The binder covers a patch made mostly of loops on its target, a molybdenum cofactor carrier from Glomeromycetes. One long loop mixes charged side chains with glycine and alanine, and beside it lie a phenylalanine, an isoleucine and a short polar stretch. The binder is a helical minibinder of 70 residues.

Target sequence: MSKPKFTIRSDGQFGADIGALDAAMEFNETNKSFILEITGWCPKGRRAEGAKIDKKYPLKETTTNNYNQAIEQNIKDSDGTLILLLEGNDADKETTHAIEKAKEFNKPSRTIILSNDSQENINQTLNWLKDTNIEHLNVKGPRESNTSGIGEKTHSFILDLLKELSTNPDFFKK

Starting binder: QKPTKAERVLPKFKAAQYYQKFDPEQIKNFEKLLDLLKNGGEEDVKEFIKSLEDEDMKEDFEDLLEDLDQ

Backbone model:
Amino acid sequence: MSKPKFTIRSDGQFGADIGALDAAMEFNETNKSFILEITGWCPKGRRAEGAKIDKKYPLKETTTNNYNQAIEQNIKDSDGTLILLLEGNDADKETTHAIEKAKEFNKPSRTIILSNDSQENINQTLNWLKDTNIEHLNVKGPRESNTSGIGEKTHSFILDLLKELSTNPDFFKK
Amino acid sequence: QKPTKAERVLPKFKAAQYYQKFDPEQIKNFEKLLDLLKNGGEEDVKEFIKSLEDEDMKEDFEDLLEDLDQ
Repeated sequence: MSKPKFTIRSDGQFGADIGALDAAMEFNETNKSFILEITGWCPKGRRAEGAKIDKKYPLKETTTNNYNQAIEQNIKDSDGTLILLLEGNDADKETTHAIEKAKEFNKPSRTIILSNDSQENINQTLNWLKDTNIEHLNVKGPRESNTSGIGEKTHSFILDLLKELSTNPDFFKK
Repeated sequence: QKPTKAERVLPKFKAAQYYQKFDPEQIKNFEKLLDLLKNGGEEDVKEFIKSLEDEDMKEDFEDLLEDLDQ
């Protein structure tokens, strides 16, 4: 029987989005539990705040360099969007756009406020993923420039989430 | 105390620098933008941005200016 599959996607912007990709790529270095696909859409030209997204990130380019096109396409191609915010900070413009478009496209979304004690956040996220039957997860959050530290916090959270999935075979039972 | 325009832009440069290896041209362009925001006038900033050959960087810097006016 084939291994179960799970997908992590983001738009690869500096901050939460790239932190999720870093976590998934790190997890996948030793992963033998399930098939983890790592993907996402980024703007044409791999555009990111005056720089370019490193080619090591396995992202496809949208048809324009518009940031919102990539955000919207990642939502459309997902089963749901996990929104990660840092305690004490509001969503930035791009993250707010993602929340609004998930509603417009009738796609589930869940907001998690990250903290140093994350086990409850992981449990709530796992329950949400199962209850909404999410296999293709889009991860979105603010840019590092707007919310300092969000990239590292997202990296830790997504890595712990994937590790929990790897030890929870009941999650994949449908 | 309200942060200066240069202080509002500096985190964007640092974030990009953390996640990507900048070539010398990119570094010079960010440093010039920061210098003009600190020491130049609004028209000097707009003229510099218009002079950029990298269309994506030009748009990102234009977006930064738009955000700074809010």

All structures here, and the effect of every swap, are inferred from computer predictions rather than measured. Each trial makes a swap in the running best, initially the starting binder, and is judged against it.

What does D54Y do, placing a tyrosine in a binder loop?

Prediction: Predicted affinity is about the same, and the swap is not kept. The binder's Asp54 only grazes target Lys52, whereas tyrosine rests against that lysine and hydrogen-bonds to it. Meanwhile, binder Asp56 loses its salt bridge to the same lysine, so gain and loss may cancel.

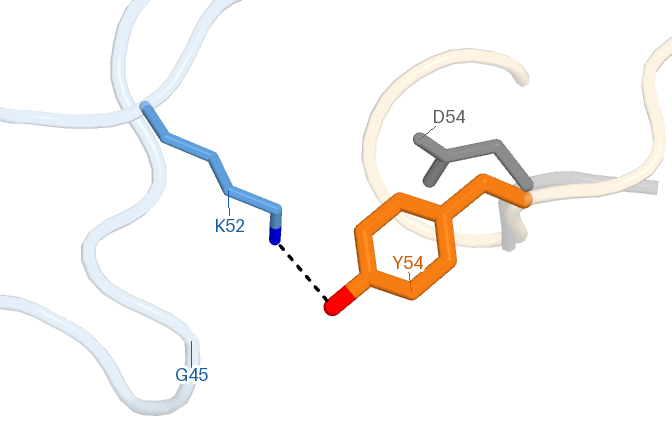
D54Y beside target Gly45 and Lys52, with the old side chain in gray, the new one in orange and target residues in blue. The close-ups each come from a single predicted structure, whose polar contacts are dashed; a bond that most other predictions lack is treated as absent in the text.

How does the binder respond to Y19F, which removes a hydroxyl in its first helix?

Prediction: There is little change in predicted affinity, so Tyr19 stays. The tyrosine lies against target Phe14, Ile18 and Glu144. Phenylalanine keeps these partners and also touches target Gly15, which suggests that the hydroxyl is dispensable here.

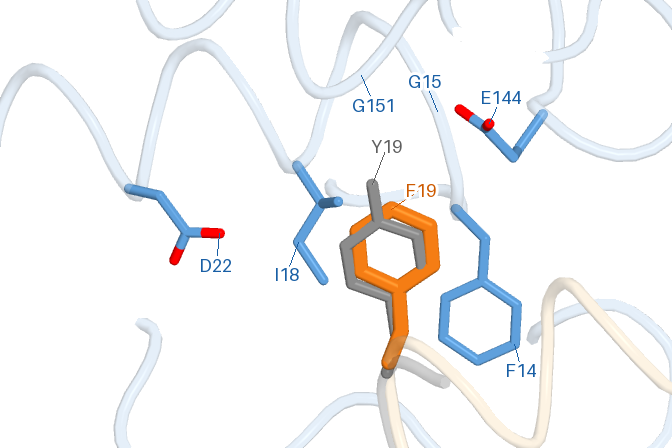
Y19F among target Phe14, Gly15, Ile18 and Glu144.

What about Q20H, in the binder loop just after that helix?

Prediction: Predicted affinity holds level, and the swap is set aside. Glutamine touches target Ala51 and hydrogen-bonds to the backbone of Lys52. Histidine settles instead against target Phe14, Ile53 and Asp54, apparently an even trade.

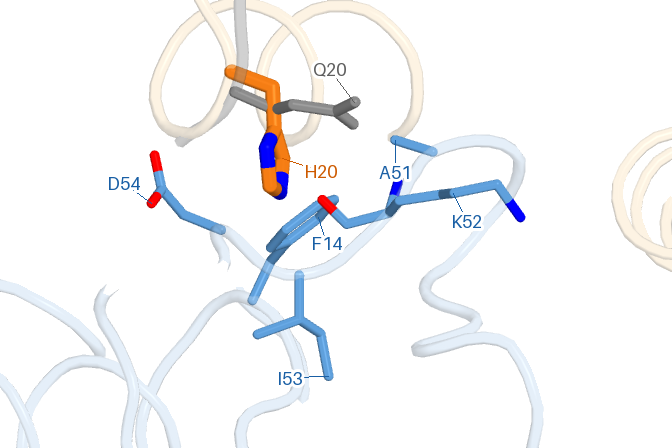
Q20H with target Phe14 and the stretch from Ala51 to Asp54.

What follows when D67G removes a side chain from the binder's fourth helix?

Prediction: The swap leaves predicted affinity essentially unchanged and is not kept. Asp67 merely brushes target Lys93, and glycine makes no lasting contact with the target. In this pose there seems to be little to lose.

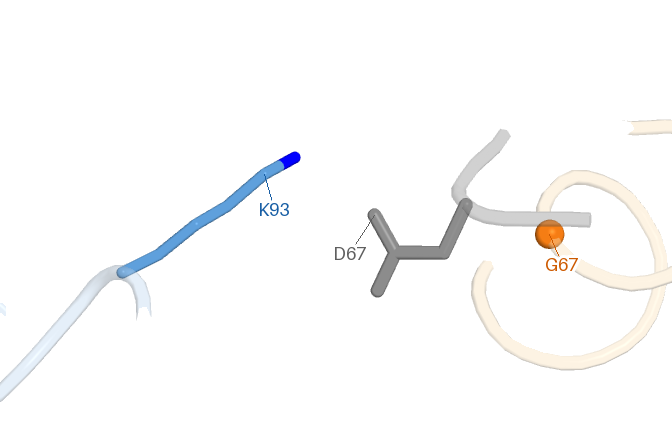
D67G near target Lys93.

How does E59R, a charge reversal in the same helix, fare?

Prediction: Predicted affinity is lower, so Glu59 remains. The glutamate forms a salt bridge with target Arg47 and a hydrogen bond with target Asn65. Arginine loses both and brings its own positive charge close to Arg47. Replacing attraction with repulsion is the likely cost.

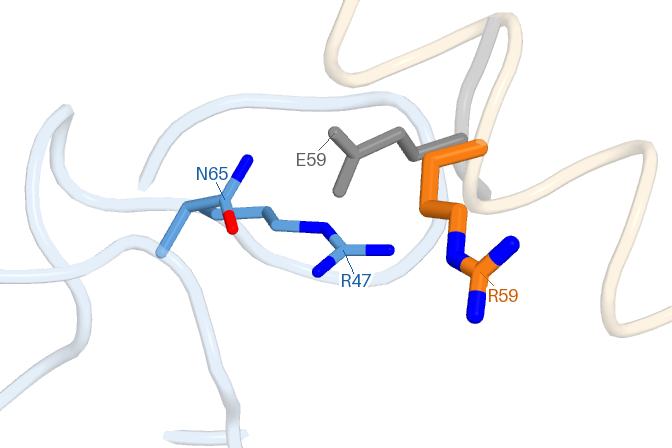
E59R with target Arg47 and Asn65.

What happens when K12A trims a lysine in the binder's first helix?

Prediction: Predicted affinity hardly moves, and Lys12 is retained. The lysine makes a salt bridge with target Glu49 and a hydrogen bond with Ser145, but also sits near the target's positive Arg143. Alanine scarcely reaches Glu49 and Ser145. Relief from repulsion may offset the lost bonds, so a salt bridge is best judged along with its neighbors.

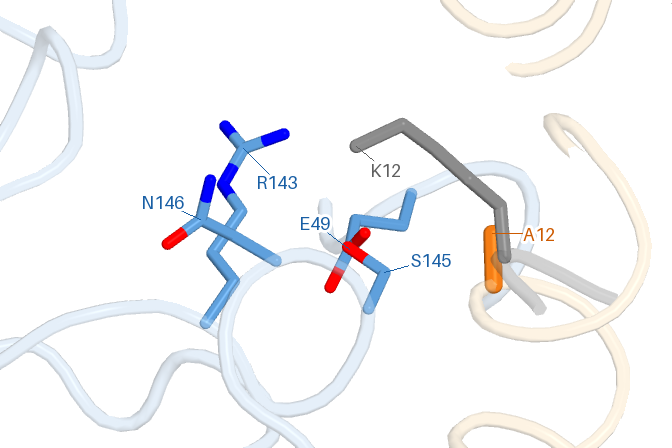
K12A beside target Glu49, Arg143 and Ser145.

What comes of F22D, which exchanges an aromatic ring for an acid in a binder loop?

Prediction: Predicted affinity is higher, and this design becomes the running best. The binder's Phe22 leans on target Ala51. The aspartate gives up that contact and lies near target Asp54, another negative charge. Both changes would ordinarily look unfavorable, so the contacts do not explain the gain.

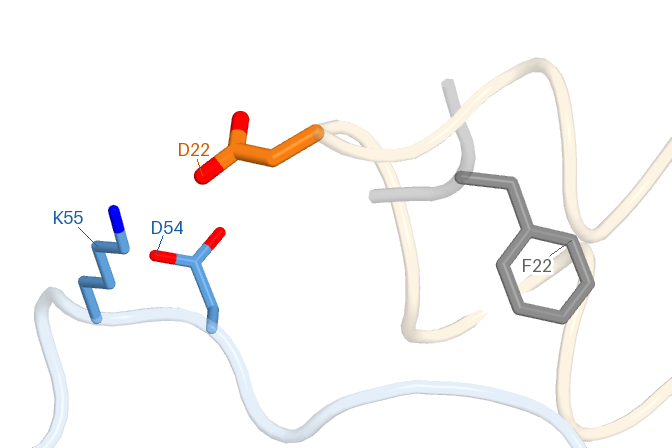
F22D near target Asp54 and Lys55, with the old binder laid onto the new pose.

With F22D in place, what does Q26F do in the binder's second helix?

Prediction: The two designs are similar in predicted affinity, so Gln26 stays. Glutamine touches target Ala51, and phenylalanine covers Gly50 as well. Elsewhere, binder Lys12 trades its salt bridge with target Glu49 for a hydrogen bond to target Asn146. The contacts shift without an evident net benefit.

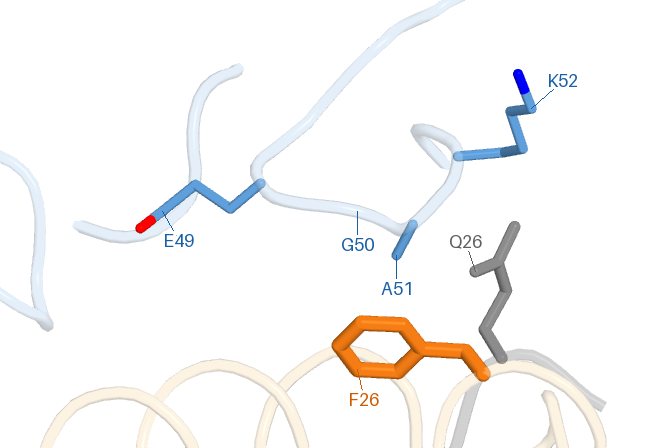
Q26F along the target loop from Glu49 to Lys52.

How does a branched, nonpolar side chain do at binder position 20, through Q20I?

Prediction: No real change in predicted affinity results, and the swap is dropped. Isoleucine keeps the contact with target Ala51 and adds Phe14, but its side chain cannot make glutamine's hydrogen bond to the target's Lys52 backbone. The added nonpolar contact may just repay that loss.

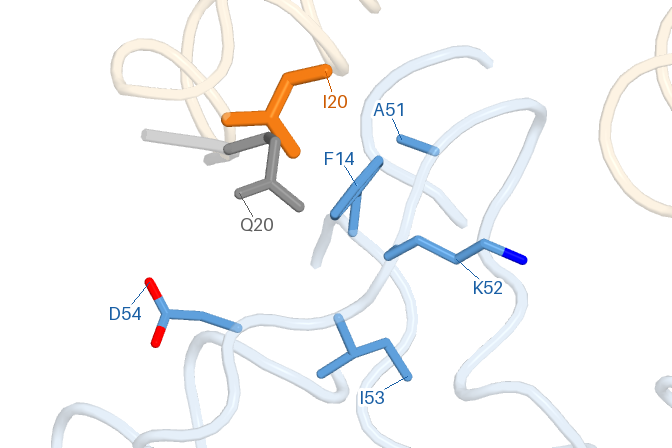
Q20I with target Phe14, Ala51 and Lys52.

And what if isoleucine goes in one position earlier, as Y19I?

Prediction: Predicted affinity is much lower, and Tyr19 is kept. Where tyrosine spans target Phe14, Ile18 and Glu144, isoleucine reaches only Phe14. The binder's Ala15 also loses touch with Glu144. A short, branched side chain probably cannot cover the surface that a flat ring does.

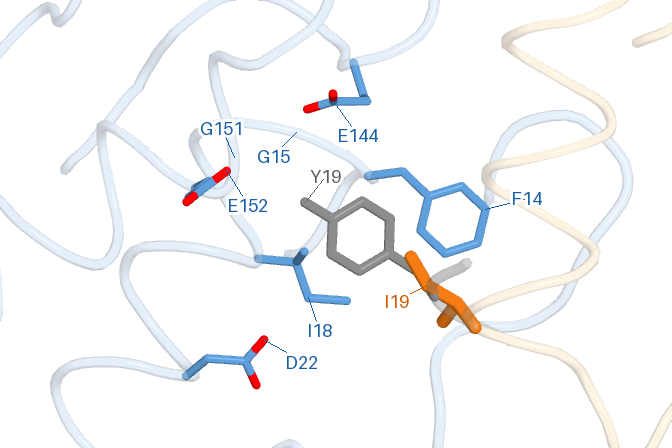
Y19I among target Phe14, Gly15, Ile18 and Glu144.

What does Y19M do, offering a long, flexible side chain at that position?

Prediction: This swap also gives far lower predicted affinity and is discarded. Methionine touches target Phe14, Ile18 and Tyr57, but misses Glu144. Of the residues tried here, tyrosine and phenylalanine reach Glu144 while isoleucine and methionine do not. The site therefore appears to favor an aromatic shape over nonpolar character alone.

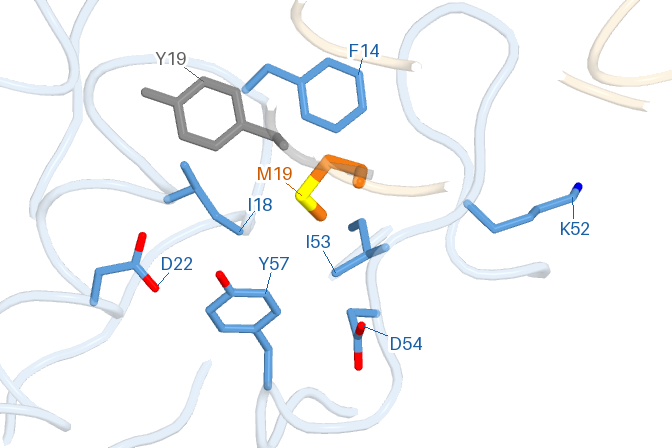
Y19M with target Phe14, Ile18 and Tyr57.

What is the effect of D60N, which turns an acid into an amide in the binder's fourth helix?

Prediction: The swap brings higher predicted affinity and joins F22D in the running best. Asp60 forms a salt bridge with target Arg47, hydrogen-bonds to Tyr67 and the Gly50 backbone, and presses against Glu49. Asparagine lies instead along target Gly50, Ala51 and Lys52, hydrogen-bonding to the lysine. Binder Tyr19 also gains a hydrogen bond to target Glu144. A neutral amide may be easier to bury against this loop than a charge next to Glu49, even at the price of a salt bridge.

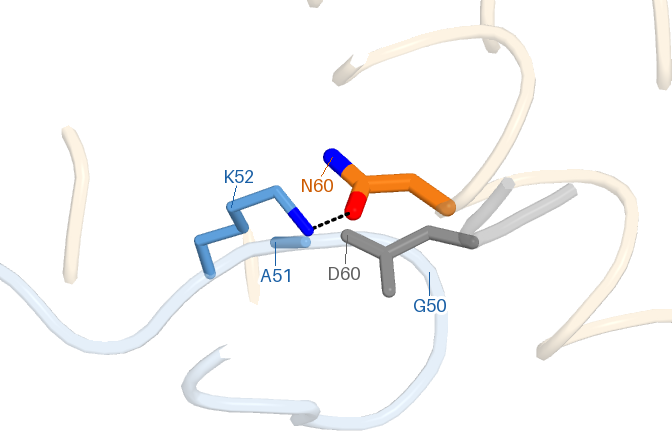
D60N beside target Gly50, Ala51 and Lys52, with the old binder laid onto the new pose.

What if N60Q lengthens that amide by one carbon?

Prediction: Predicted affinity is lower, so Asn60 stays. Glutamine still lies against target Gly50, Ala51 and Lys52, but the hydrogen bond to Lys52 is gone. The extra length probably carries the amide out of bonding position.

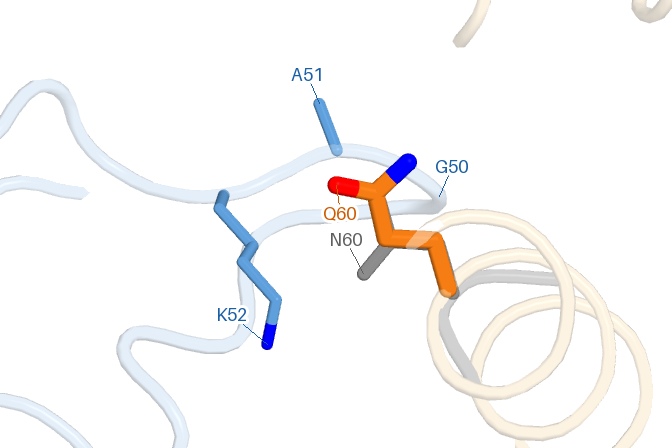
N60Q with target Gly50, Ala51 and Lys52.

How does L64N fare, one turn farther along the binder's helix?

Prediction: Predicted affinity is much lower, and Leu64 is retained. Leucine rests on target Glu49 and Gly50, while asparagine replaces that packing with a hydrogen bond to the Gly50 backbone. Nearby, binder Asn60 lets go of target Lys52 and bonds to the backbone of target Ala48. Glycine leaves the backbone exposed, and leucine may both cover it and hold the neighboring contacts in place.

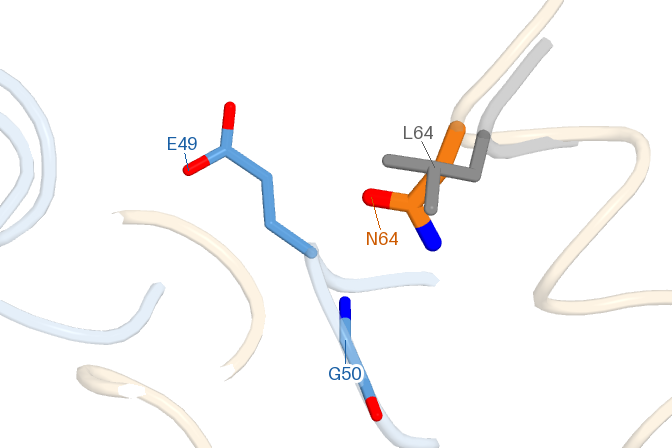
L64N next to target Glu49 and Gly50.

What does N60S do, putting a small hydroxyl side chain at binder position 60?

Prediction: Predicted affinity is comparable, and the running best is unchanged. Serine loses asparagine's contact with target Lys52, but stays against Gly50 and Ala51 and hydrogen-bonds to the Ala51 backbone. Taken together, the variants here suggest a preference for a short, neutral side chain that can bond to this loop.

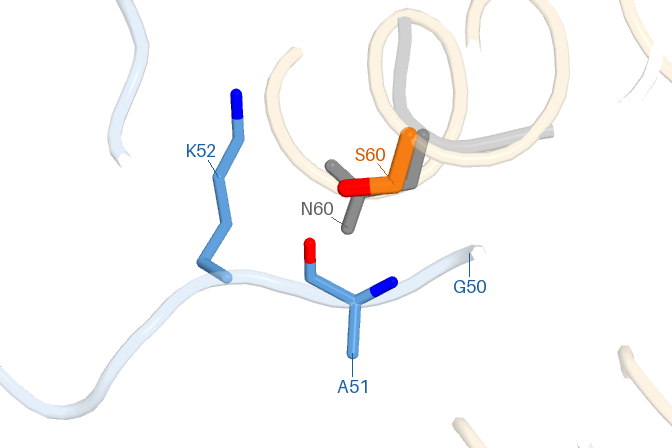
N60S beside target Gly50, Ala51 and Lys52.

What happens with Q20M, which puts methionine in the loop after the binder's first helix?

Prediction: Predicted affinity is much higher, and the swap is carried forward with F22D+D60N. At this stage Gln20 touches target Phe14 and hydrogen-bonds to the Lys52 backbone. Methionine lies against target Phe14, Ile53 and Asp54, while binder Gln26 takes over the bond to that backbone. The design thus seems to gain nonpolar packing while keeping the backbone paired.

Histidine reached the same target residues without benefit, perhaps because it is more polar, and isoleucine did not reach Ile53. Both were tried in earlier designs, however, so the comparison is imperfect.

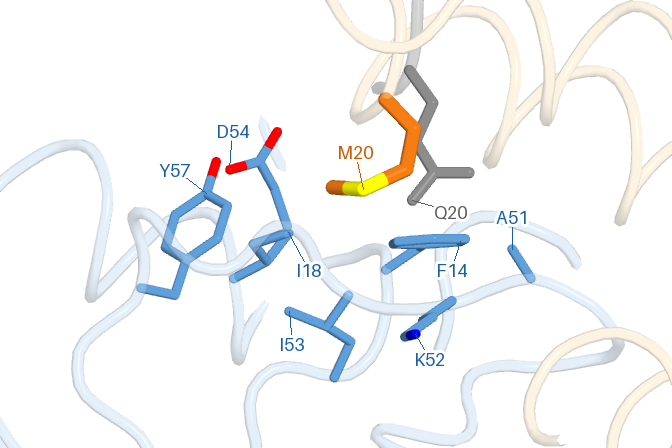
Q20M among target Phe14, Lys52, Ile53 and Asp54.

What does A16W do, placing a tryptophan in the binder's first helix?

Prediction: The result is far lower predicted affinity, so Ala16 stays. Alanine sits against target Phe14, and tryptophan touches both Phe14 and Ala51. Although some contacts form elsewhere, binder Met20 loses target Ile53 and binder Gln26 loses target Ala51. The large ring probably crowds its neighbors out of their places.

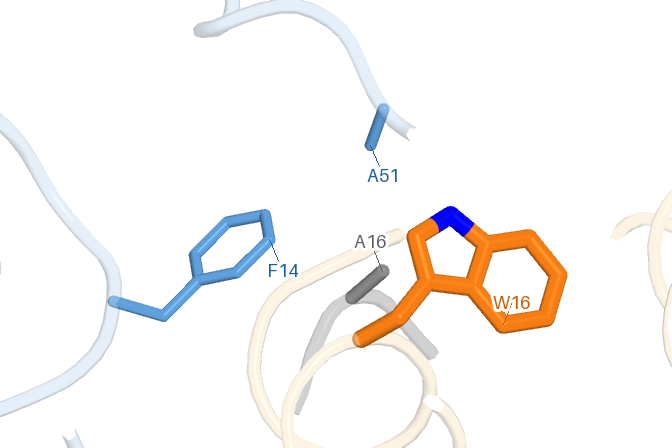
A16W with target Phe14 and Ala51.

The best design overall carries Q20M+F22D+D60N. Its predicted affinity is much higher than the starting binder's, and its interface is modelled with confidence.

Final binder: QKPTKAERVLPKFKAAQYYMKDDPEQIKNFEKLLDLLKNGGEEDVKEFIKSLEDEDMKENFEDLLEDLDQ

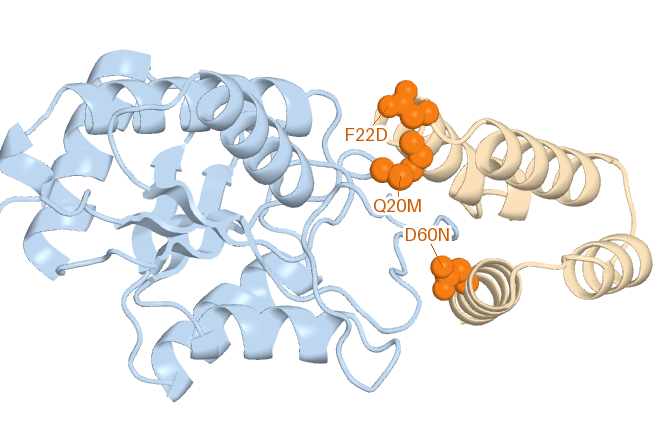
The whole final complex, with the target in pale blue, the binder in pale orange and the side chains changed by Q20M+F22D+D60N as orange spheres.

What, then, does this target want from a binder? Around target Phe14, the predictions favor an aromatic ring at binder position 19 that also reaches target Ile18 and Glu144. They favor methionine at binder position 20, extending to target Ile53, and a small residue such as alanine at binder position 16.

Along the target loop from Arg47 to Lys52, they favor a short, neutral hydrogen-bonding side chain at binder position 60, either asparagine or serine, and a nonpolar leucine at 64. Acids complement this loop's positive charges: in the final model, binder Asp54 and Asp56 pair with target Lys52, and binder Asp63 and Asp67 with target Arg47, though the trials do not establish what each pair is worth. Aspartate is also preferred to phenylalanine at binder position 22, for reasons the contacts leave unclear.

In the binder, the predictions argue against losing the ring at 19, adding tryptophan's bulk at 16, lengthening the amide at 60, making 64 polar, or putting a positive charge at 59 near target Arg47.